User: The target is a PaaI family thioesterase from Chloroflexota, possibly one domain of it, and the binder is a nanobody. Where do they meet?

Target: MLRGMERHERTAQARFLDVNPFHRLLGVELLEQSPGHARLRLPAREELRGGVAGSLHGGVLSALADVACLAALQGLFDGRGRPAGTAELNISYLRPALGASIIAEARVLKHGRTLAVVDVDITDPDGRLVAKSRVSYAFRPA

Starting nanobody: EVQLVESGGGLVQAGGSLRLSCVASGIPIGLLMMAWYRQPPGNERDWVATIQDDWTDYADSVKGRFTVSRDNAKNTLYLQMNSLEPEDTATYYCWDVWRVIWGQGTLVTVSS

Predicted complex (target, then binder):
């Protein structure tokens, strides 16, 4: 029972990524998720490169930050408002992403009635900070 | 409390059709991003279809055979399944993607 419930819950959480064709295109993997927090892995593929020195494209890093924001917000919706989309994404590119993958860690800083603010760190496999993002997500009243 | 209840499953011969329903309570279904998943015996849940507002999307294995739709007045999500194959045998679940709420499932068995 315990193992079955653990497996079922992990599978259900990972299924969030299946429902969006862009998430499937990127090949994003969910490592960890709880209300207000998520960790994602993006395996590097040749189609995603084209940044400085053959690194992952900066647009891929910003896309990963946006997906991580959504993953951290999943489970926090109370049913009274609906997701209205990312309102603003700010990202600083601090280091070329040259490794086999990158890790995004998202933490919700504020979950208001109409706006949520999410902080996202993107690191390489050595734990070095590759990019830093702040994402604002909008909700509409029901 | 928000609840989702699936129904309409049963035994059907290959080539047949079946319509599944998912009735939502506690929230208007028109506000939700909803998905259908299926769990074949002994396997993990696989994504089948998604609907949000007027947008729909389907897994390649069911594209052209399955149609997701909703009736906001009845607060009900539908999955119309045509040209059923034995590989479609599974327990079918509806899912409120954002609130992470699953229904209890309804069993579909497709015989040869």
């Amino acid at each position: 029972m315990l193992r079955g419930m653990e497996r079922h819950e992990r599978t259900a959480q990972a299924r969030f990524l299946d429902v969006n064709p862009f998430h499937r295109l990127l090949g994003v993997e969910l490592l960890e998720q709880s209300p207000g927090h998520a960790r994602l892995r993006l395996p590097a593929r040749e189609e995603l490169r084209g940044g400085v020195a053959g690194s992952l494209h900066g647009g891929v890093l910003s896309a990963l930050a946006d997906v991580a924001c959504l993953a951290a917000l999943q489970g926090l919706f109370d049913g009274r408002g609906r997701p209205a989309g990312t309102a603003e994404l700010n990202i600083s590119y601090l280091r070329p992403a040259l490794g086999a993958s990158i890790i995004a860690e998202a933490r919700v800083l504020k979950h208001g009635r109409t706006l949520a603010v999410v902080d996202v760190d993107i690191t390489d496999p050595d734990g070095r900070l590759v990019a830093k993002s702040r994402v604002s997500y909008a909700f509409r009243p029901a | 409390e928000v609840q989702l209840v699936e129904s309409g499953g049963g035994l059907v011969q290959a080539g047949g059709s079946l319509r599944l329903s998912c009735v939502a309570s506690g929230i208007p279904i028109g506000l939700l991003m909803m998905a259908w998943y299926r769990q074949p015996p002994g396997n993990e849940r696989d994504w089948v279809a998604t609907i949000q507002d007027d947008w729909t999307d389907y897994a390649d294995s069911v594209k052209g055979r399955f149609t997701v739709s909703r009736d906001n007045a009845k607060n009900t999500l539908y999955l119309q399944m045509n040209s059923l194959e034995p590989e479609d045998t599974a327990t079918y679940y509806c899912w409120d993607v954002w609130r992470v709420i699953w229904g209890q499932g309804t069993l579909v068995t497709v015989s040869s």

Model: The site includes the target's helical Arg15, Asp18, Val19, Pro21 and Arg24, a loop stretch from Gln74 to Arg80, and strand residues Arg82 and Pro83. Numbering is sequential along each chain, not by an antibody scheme. All structures and outcomes here are computed predictions, plausible but untested by experiment.

User: What does T50S/R99N do to the nanobody? Thr50 in CDR2 grazes target Val19, and Arg99 in CDR3 lies against target Phe77 and Gly79.

Model: The pair is predicted to weaken binding, so the starting sequence remains the current lead. Ser50 still grazes Val19, while Asn99 only brushes target Phe77 and Asp78. Asparagine may be too short here, though neither change is tested alone.

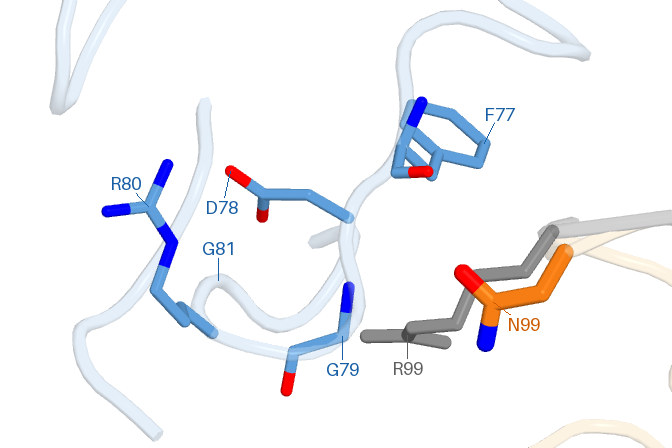
Close-up of R99N near target Phe77, Asp78 and Gly79, with the old side chain gray, the new one orange and the target blue. These views use one predicted model apiece and draw its polar contacts as dashes; the text counts only contacts that most of the models share.

User: What about P28S/V100L? Pro28 in CDR1 has no lasting contact, and Val100 in CDR3 rests on target Gln74.

Model: Predicted affinity rises, and this becomes the current lead. Ser28 makes no lasting contact either, Leu100 stays on Gln74, and binder Glu44 gains a salt bridge to target Arg10. Leucine's longer reach or a more flexible CDR1 could be responsible.

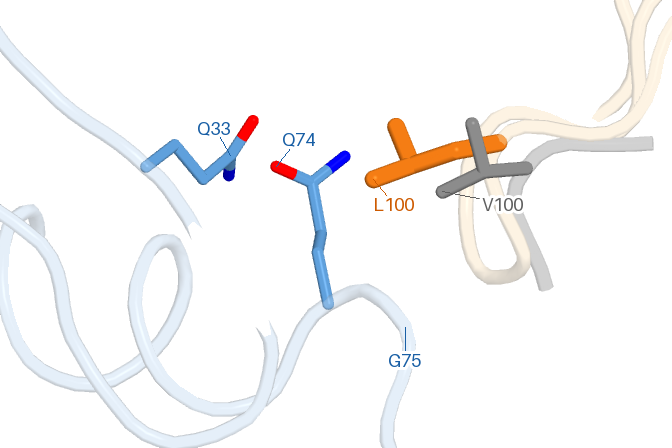
V100L beside target Gln74 and Gly75.

User: And L100T, replacing that leucine on target Gln74?

Model: The modelled interaction gets weaker, so leucine stays. Thr100 still touches Gln74, but contacts shift elsewhere, and binder Asp46 loses a salt bridge to target Arg10. The position seems to prefer a larger, nonpolar side chain.

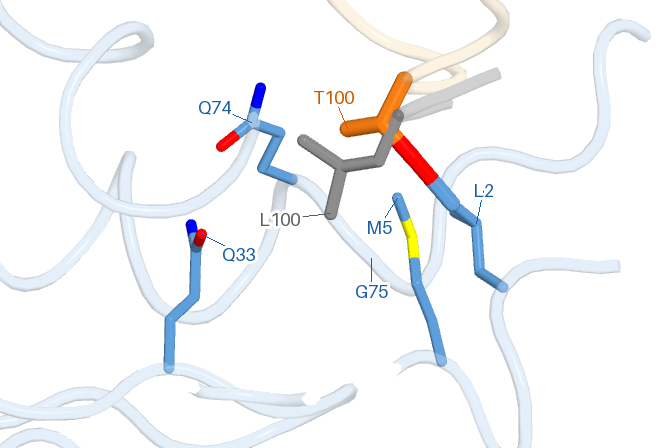
L100T with target Gln33, Gln74 and Gly75.

User: How does T50A/V97A/L100N fare? Thr50 skims target Val19 and Leu100 meets target Gln74. Val97 in CDR3 touches Val19 and hydrogen-bonds to Gln74 through its backbone.

Model: It is inferior by the score and is dropped. Ala50 still skims Val19, but Ala97 trades both of valine's contacts for target Phe16, and Asn100 hardly reaches Gln74. Binder Trp98 also loses its backbone bond to target Gly75. Together, the changes probably loosen CDR3.

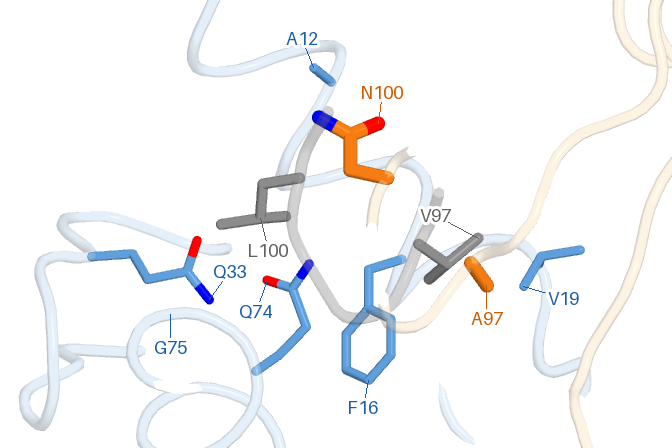
V97A/L100N among target Phe16, Val19, Gln74 and Gly75.

User: What happens with R99Y? In the current lead, Arg99 leans on target Phe77.

Model: Predicted affinity falls, and arginine is kept. Tyr99 touches target Phe77 and Asp78 and hydrogen-bonds to the Gly79 backbone, while binder Ile27 loses Gly79 and binder Asp46 loses target Arg10. The added local contacts do not explain the result, but giving up a positive charge near Asp78 might.

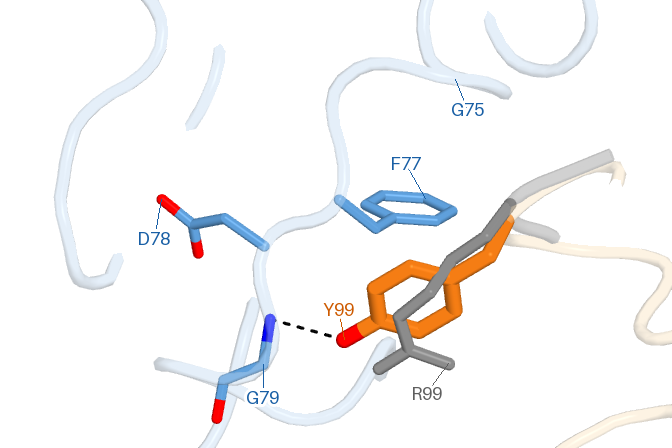
R99Y next to target Phe77, Asp78 and Gly79.

User: Met33 in CDR1 sits on target Val19. What does M33F do?

Model: This single change is predicted to strengthen binding and joins the current lead. Phe33 stays on Val19, and binder Ile29 now reaches target Gly79, Gly81 and Arg82, as binder Ile27 lets go of Gly79. A rigid ring probably covers the nonpolar valine better and may reposition CDR1.

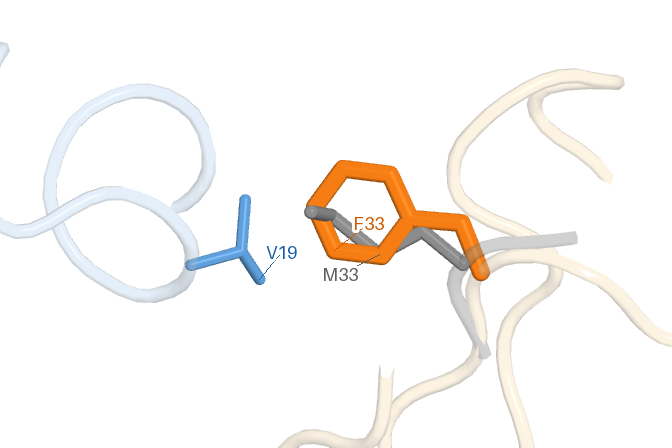
M33F against target Val19.

User: Consider L32I/D53G/W98F. Leu32 in CDR1 touches target Pro83, and Asp53 in CDR2 has no stable partner. Trp98 in CDR3 contacts target Leu70, Leu73, Phe77, Pro83 and Tyr137, with a backbone bond to Gly75.

Model: The modelled interaction gets much weaker, and none of these is kept. Ile32 and Gly53 make no stable contact, Phe98 loses Leu73 and Tyr137, and binder Ile29 comes off the target. Poorer packing by both loops may be the cause, but no one change can be blamed.

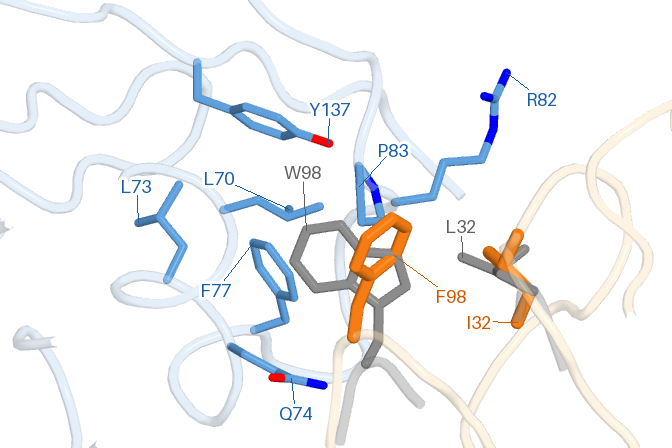
W98F/L32I with target Leu70, Leu73, Phe77, Pro83 and Tyr137.

User: And L32Y/W95Y? Leu32 rests on target Pro83, and Trp95 in CDR3 on target Arg15 and Val19.

Model: This design is inferior by the score, so the current lead stands. Tyr32 moves to target Arg82, and Tyr95 holds no lasting contact. Binder Phe33 loses Val19, and binder Tyr37 loses target Asp18. Tryptophan's broad ring may support this helical patch, although the change at 32 could also matter.

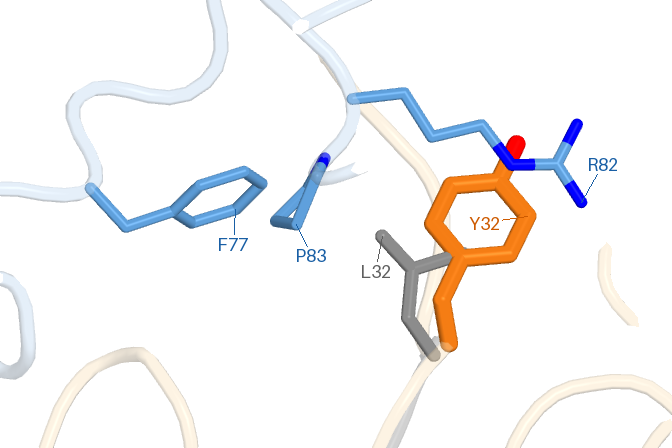
L32Y near target Phe77, Arg82 and Pro83.

User: What comes of I29F/W55Y/W98L? Ile29 in CDR1 touches target Gly79, Gly81, Arg82 and Ala142, and Trp55 in CDR2 covers target Pro21. Trp98 has its broad contact around target Phe77 and its backbone bond to Gly75.

Model: Predicted affinity rises, and all three enter the current lead. Phe29 lies against target Phe77, Asp78, Arg82 and Pro83, while Tyr55 stays on Pro21. Leu98 retains just Phe77 and the Gly75 bond. Binder Ser28 now hydrogen-bonds to Asp78, and binder Arg99 also meets it. The smaller residue at 98 may make room for the ring at 29, though the changes are not separated.

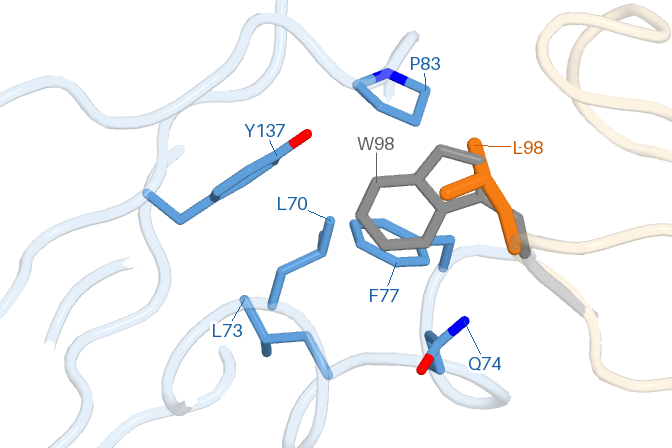
W98L with target Leu70, Leu73, Phe77, Pro83 and Tyr137.

User: What about L32I by itself? Leu32 now touches target Arg82 and Pro83.

Model: Predicted binding is about the same, and leucine stays. Ile32 keeps Pro83 without Arg82, suggesting that either aliphatic shape serves here.

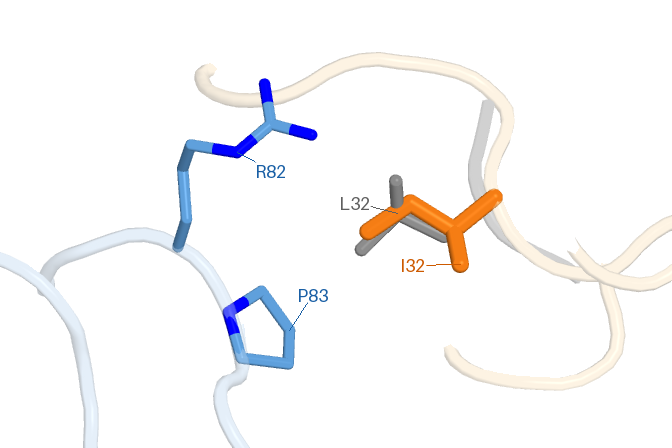
L32I beside target Arg82 and Pro83.

User: And L32I/Q52D, pairing that change with one at Gln52, a CDR2 residue with no stable contact?

Model: The score shows no real difference, so the current lead is unchanged. This time Ile32 touches both target Arg82 and Pro83. Asp52 finds no partner, which probably explains why its charge matters little.

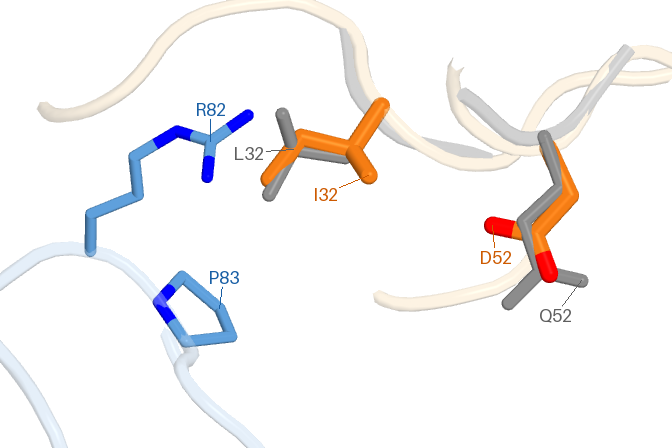
L32I/Q52D, with target Arg82 and Pro83 drawn.

User: How about M34V/D53G/L98F? Met34 in CDR1 has no lasting target contact, and Asp53 grazes target Arg82. Leu98 touches target Phe77 and bonds to the Gly75 backbone.

Model: The combination is predicted to weaken binding and is set aside. Val34 and Gly53 hold no contacts. Phe98 adds target Pro83 but loses the Gly75 bond, while binder Phe29 loses Phe77 and binder Ser28 loses its bonds to target Asp78. The rings at 29 and 98 may compete for space, though the other changes could contribute.

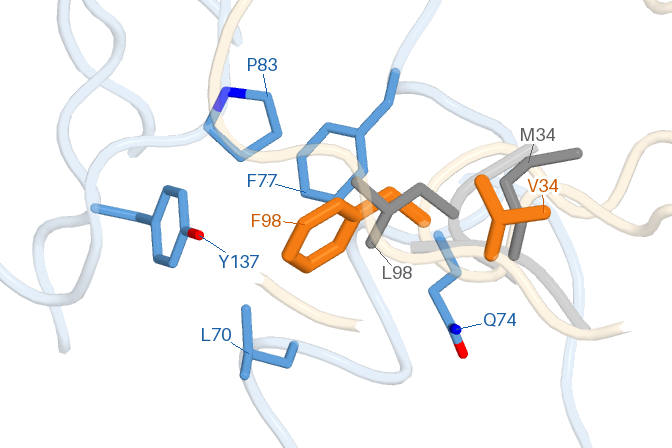
L98F/M34V with target Leu70, Phe77 and Pro83.

User: What does F29G do? Phe29 contacts target Phe77, Asp78, Arg82 and Pro83.

Model: Predicted affinity falls sharply, so phenylalanine stays. Gly29 only brushes target Phe77 and Gly79, and binder Ser28 loses its hydrogen bonds to target Asp78 and Gly79. Binder Leu32 and Arg99 pick up Phe77 without making up the loss. Because this change comes alone, it suggests that the ring both supplies packing and holds its neighbor in place.

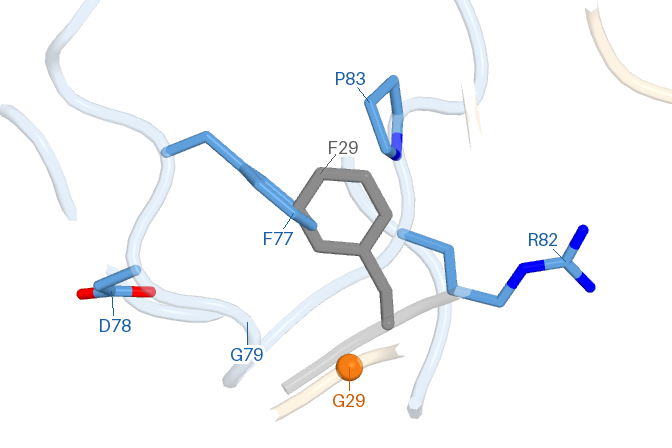
F29G among target Phe77, Asp78, Gly79, Arg82 and Pro83.

User: And T50I/D57E/L100E? Thr50 touches target Val19, Asp57 in CDR2 forms a salt bridge with target Arg24, and Leu100 rests on target Gln74.

Model: It is far inferior by the score and is not carried forward. All three contacts survive, and Glu100 even adds a salt bridge to target Arg15, although binder Phe29 loses target Asp78. The contacts hardly explain so large a drop. Desolvating a charge at 100 may be costly, or the larger residues at 50 and 57 may fit poorly.

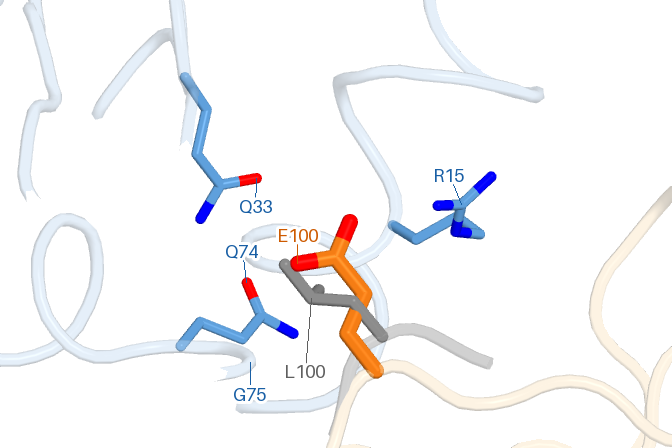
L100E with target Arg15, Gln74 and Gly75.

User: What about I27L/F29N? Ile27 in CDR1 skims target Asp78, and Phe29 spans target Phe77, Asp78, Arg82 and Pro83.

Model: The modelled interaction gets far weaker, and the current lead holds. Leu27 has no stable contact, and Asn29 meets only target Gly79, hydrogen-bonding to its backbone. Binder Ser28 loses its bonds to Asp78, and binder Arg99 its packing there. The resemblance to F29G points to the missing ring as the likely cause.

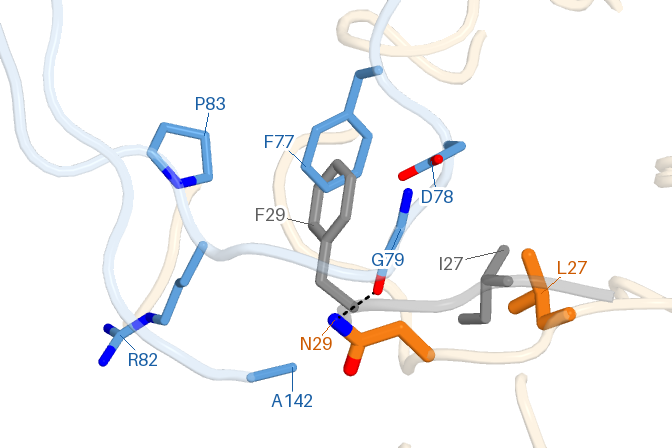
F29N/I27L near target Phe77, Asp78, Gly79 and Arg82.

User: How does F29E/R99N fare? Phe29 has those same four partners, and Arg99 lies against target Asp78 in a salt bridge.

Model: It is predicted to weaken binding, so neither change is kept. Glu29 touches target Arg82 and Ala142, and Asn99 hydrogen-bonds to the backbone of target Asp78 and Gly79. The salt bridge is gone, as are binder Ser28's bonds to Asp78. The new polar contacts apparently cannot replace the ring and the charge together.

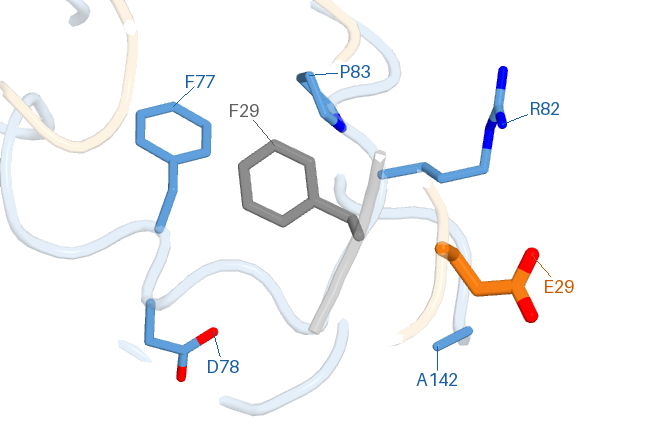
F29E with target Phe77, Asp78, Arg82, Pro83 and Ala142.

User: Which design is best overall?

Model: The one carrying P28S/I29F/M33F/W55Y/W98L/V100L. It is far superior to the start by the score, and its interface is predicted with confidence.

Final nanobody: EVQLVESGGGLVQAGGSLRLSCVASGISFGLLFMAWYRQPPGNERDWVATIQDDYTDYADSVKGRFTVSRDNAKNTLYLQMNSLEPEDTATYYCWDVLRLIWGQGTLVTVSS

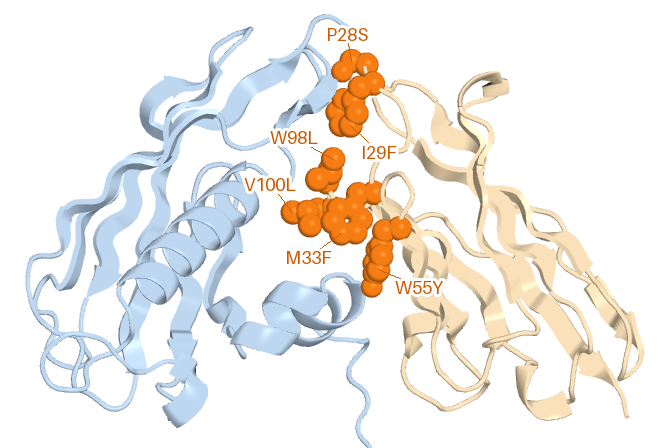
The whole final complex, with the target pale blue, the binder pale orange and side chains that differ from the start as orange spheres.

User: So what does this target want from a binder?

Model: Around target Phe77, Asp78, Arg82 and Pro83, the predictions favor an aromatic ring at binder position 29, with leucine or isoleucine at 32. Binder Ser28 and Arg99 engage Asp78 through hydrogen bonds and a salt bridge. Binder Val97 and Leu98 make backbone bonds to target Gln74 and Gly75, and nonpolar leucine is favored at 100.

On the helical side, they favor binder Phe33 over target Val19. The best design also keeps binder Trp95 on target Arg15, binder Tyr37 bonded to target Asp18, an aromatic at 55 on target Pro21, and binder Asp57 paired with target Arg24, though none of these is tested alone.

The predictions argue against glycine or polar residues at 29, polar or charged residues at 100, and giving up Arg99. More tentatively, they disfavor a second ring at 98 beside Phe29. An extra hydrogen bond or salt bridge does not by itself raise predicted affinity.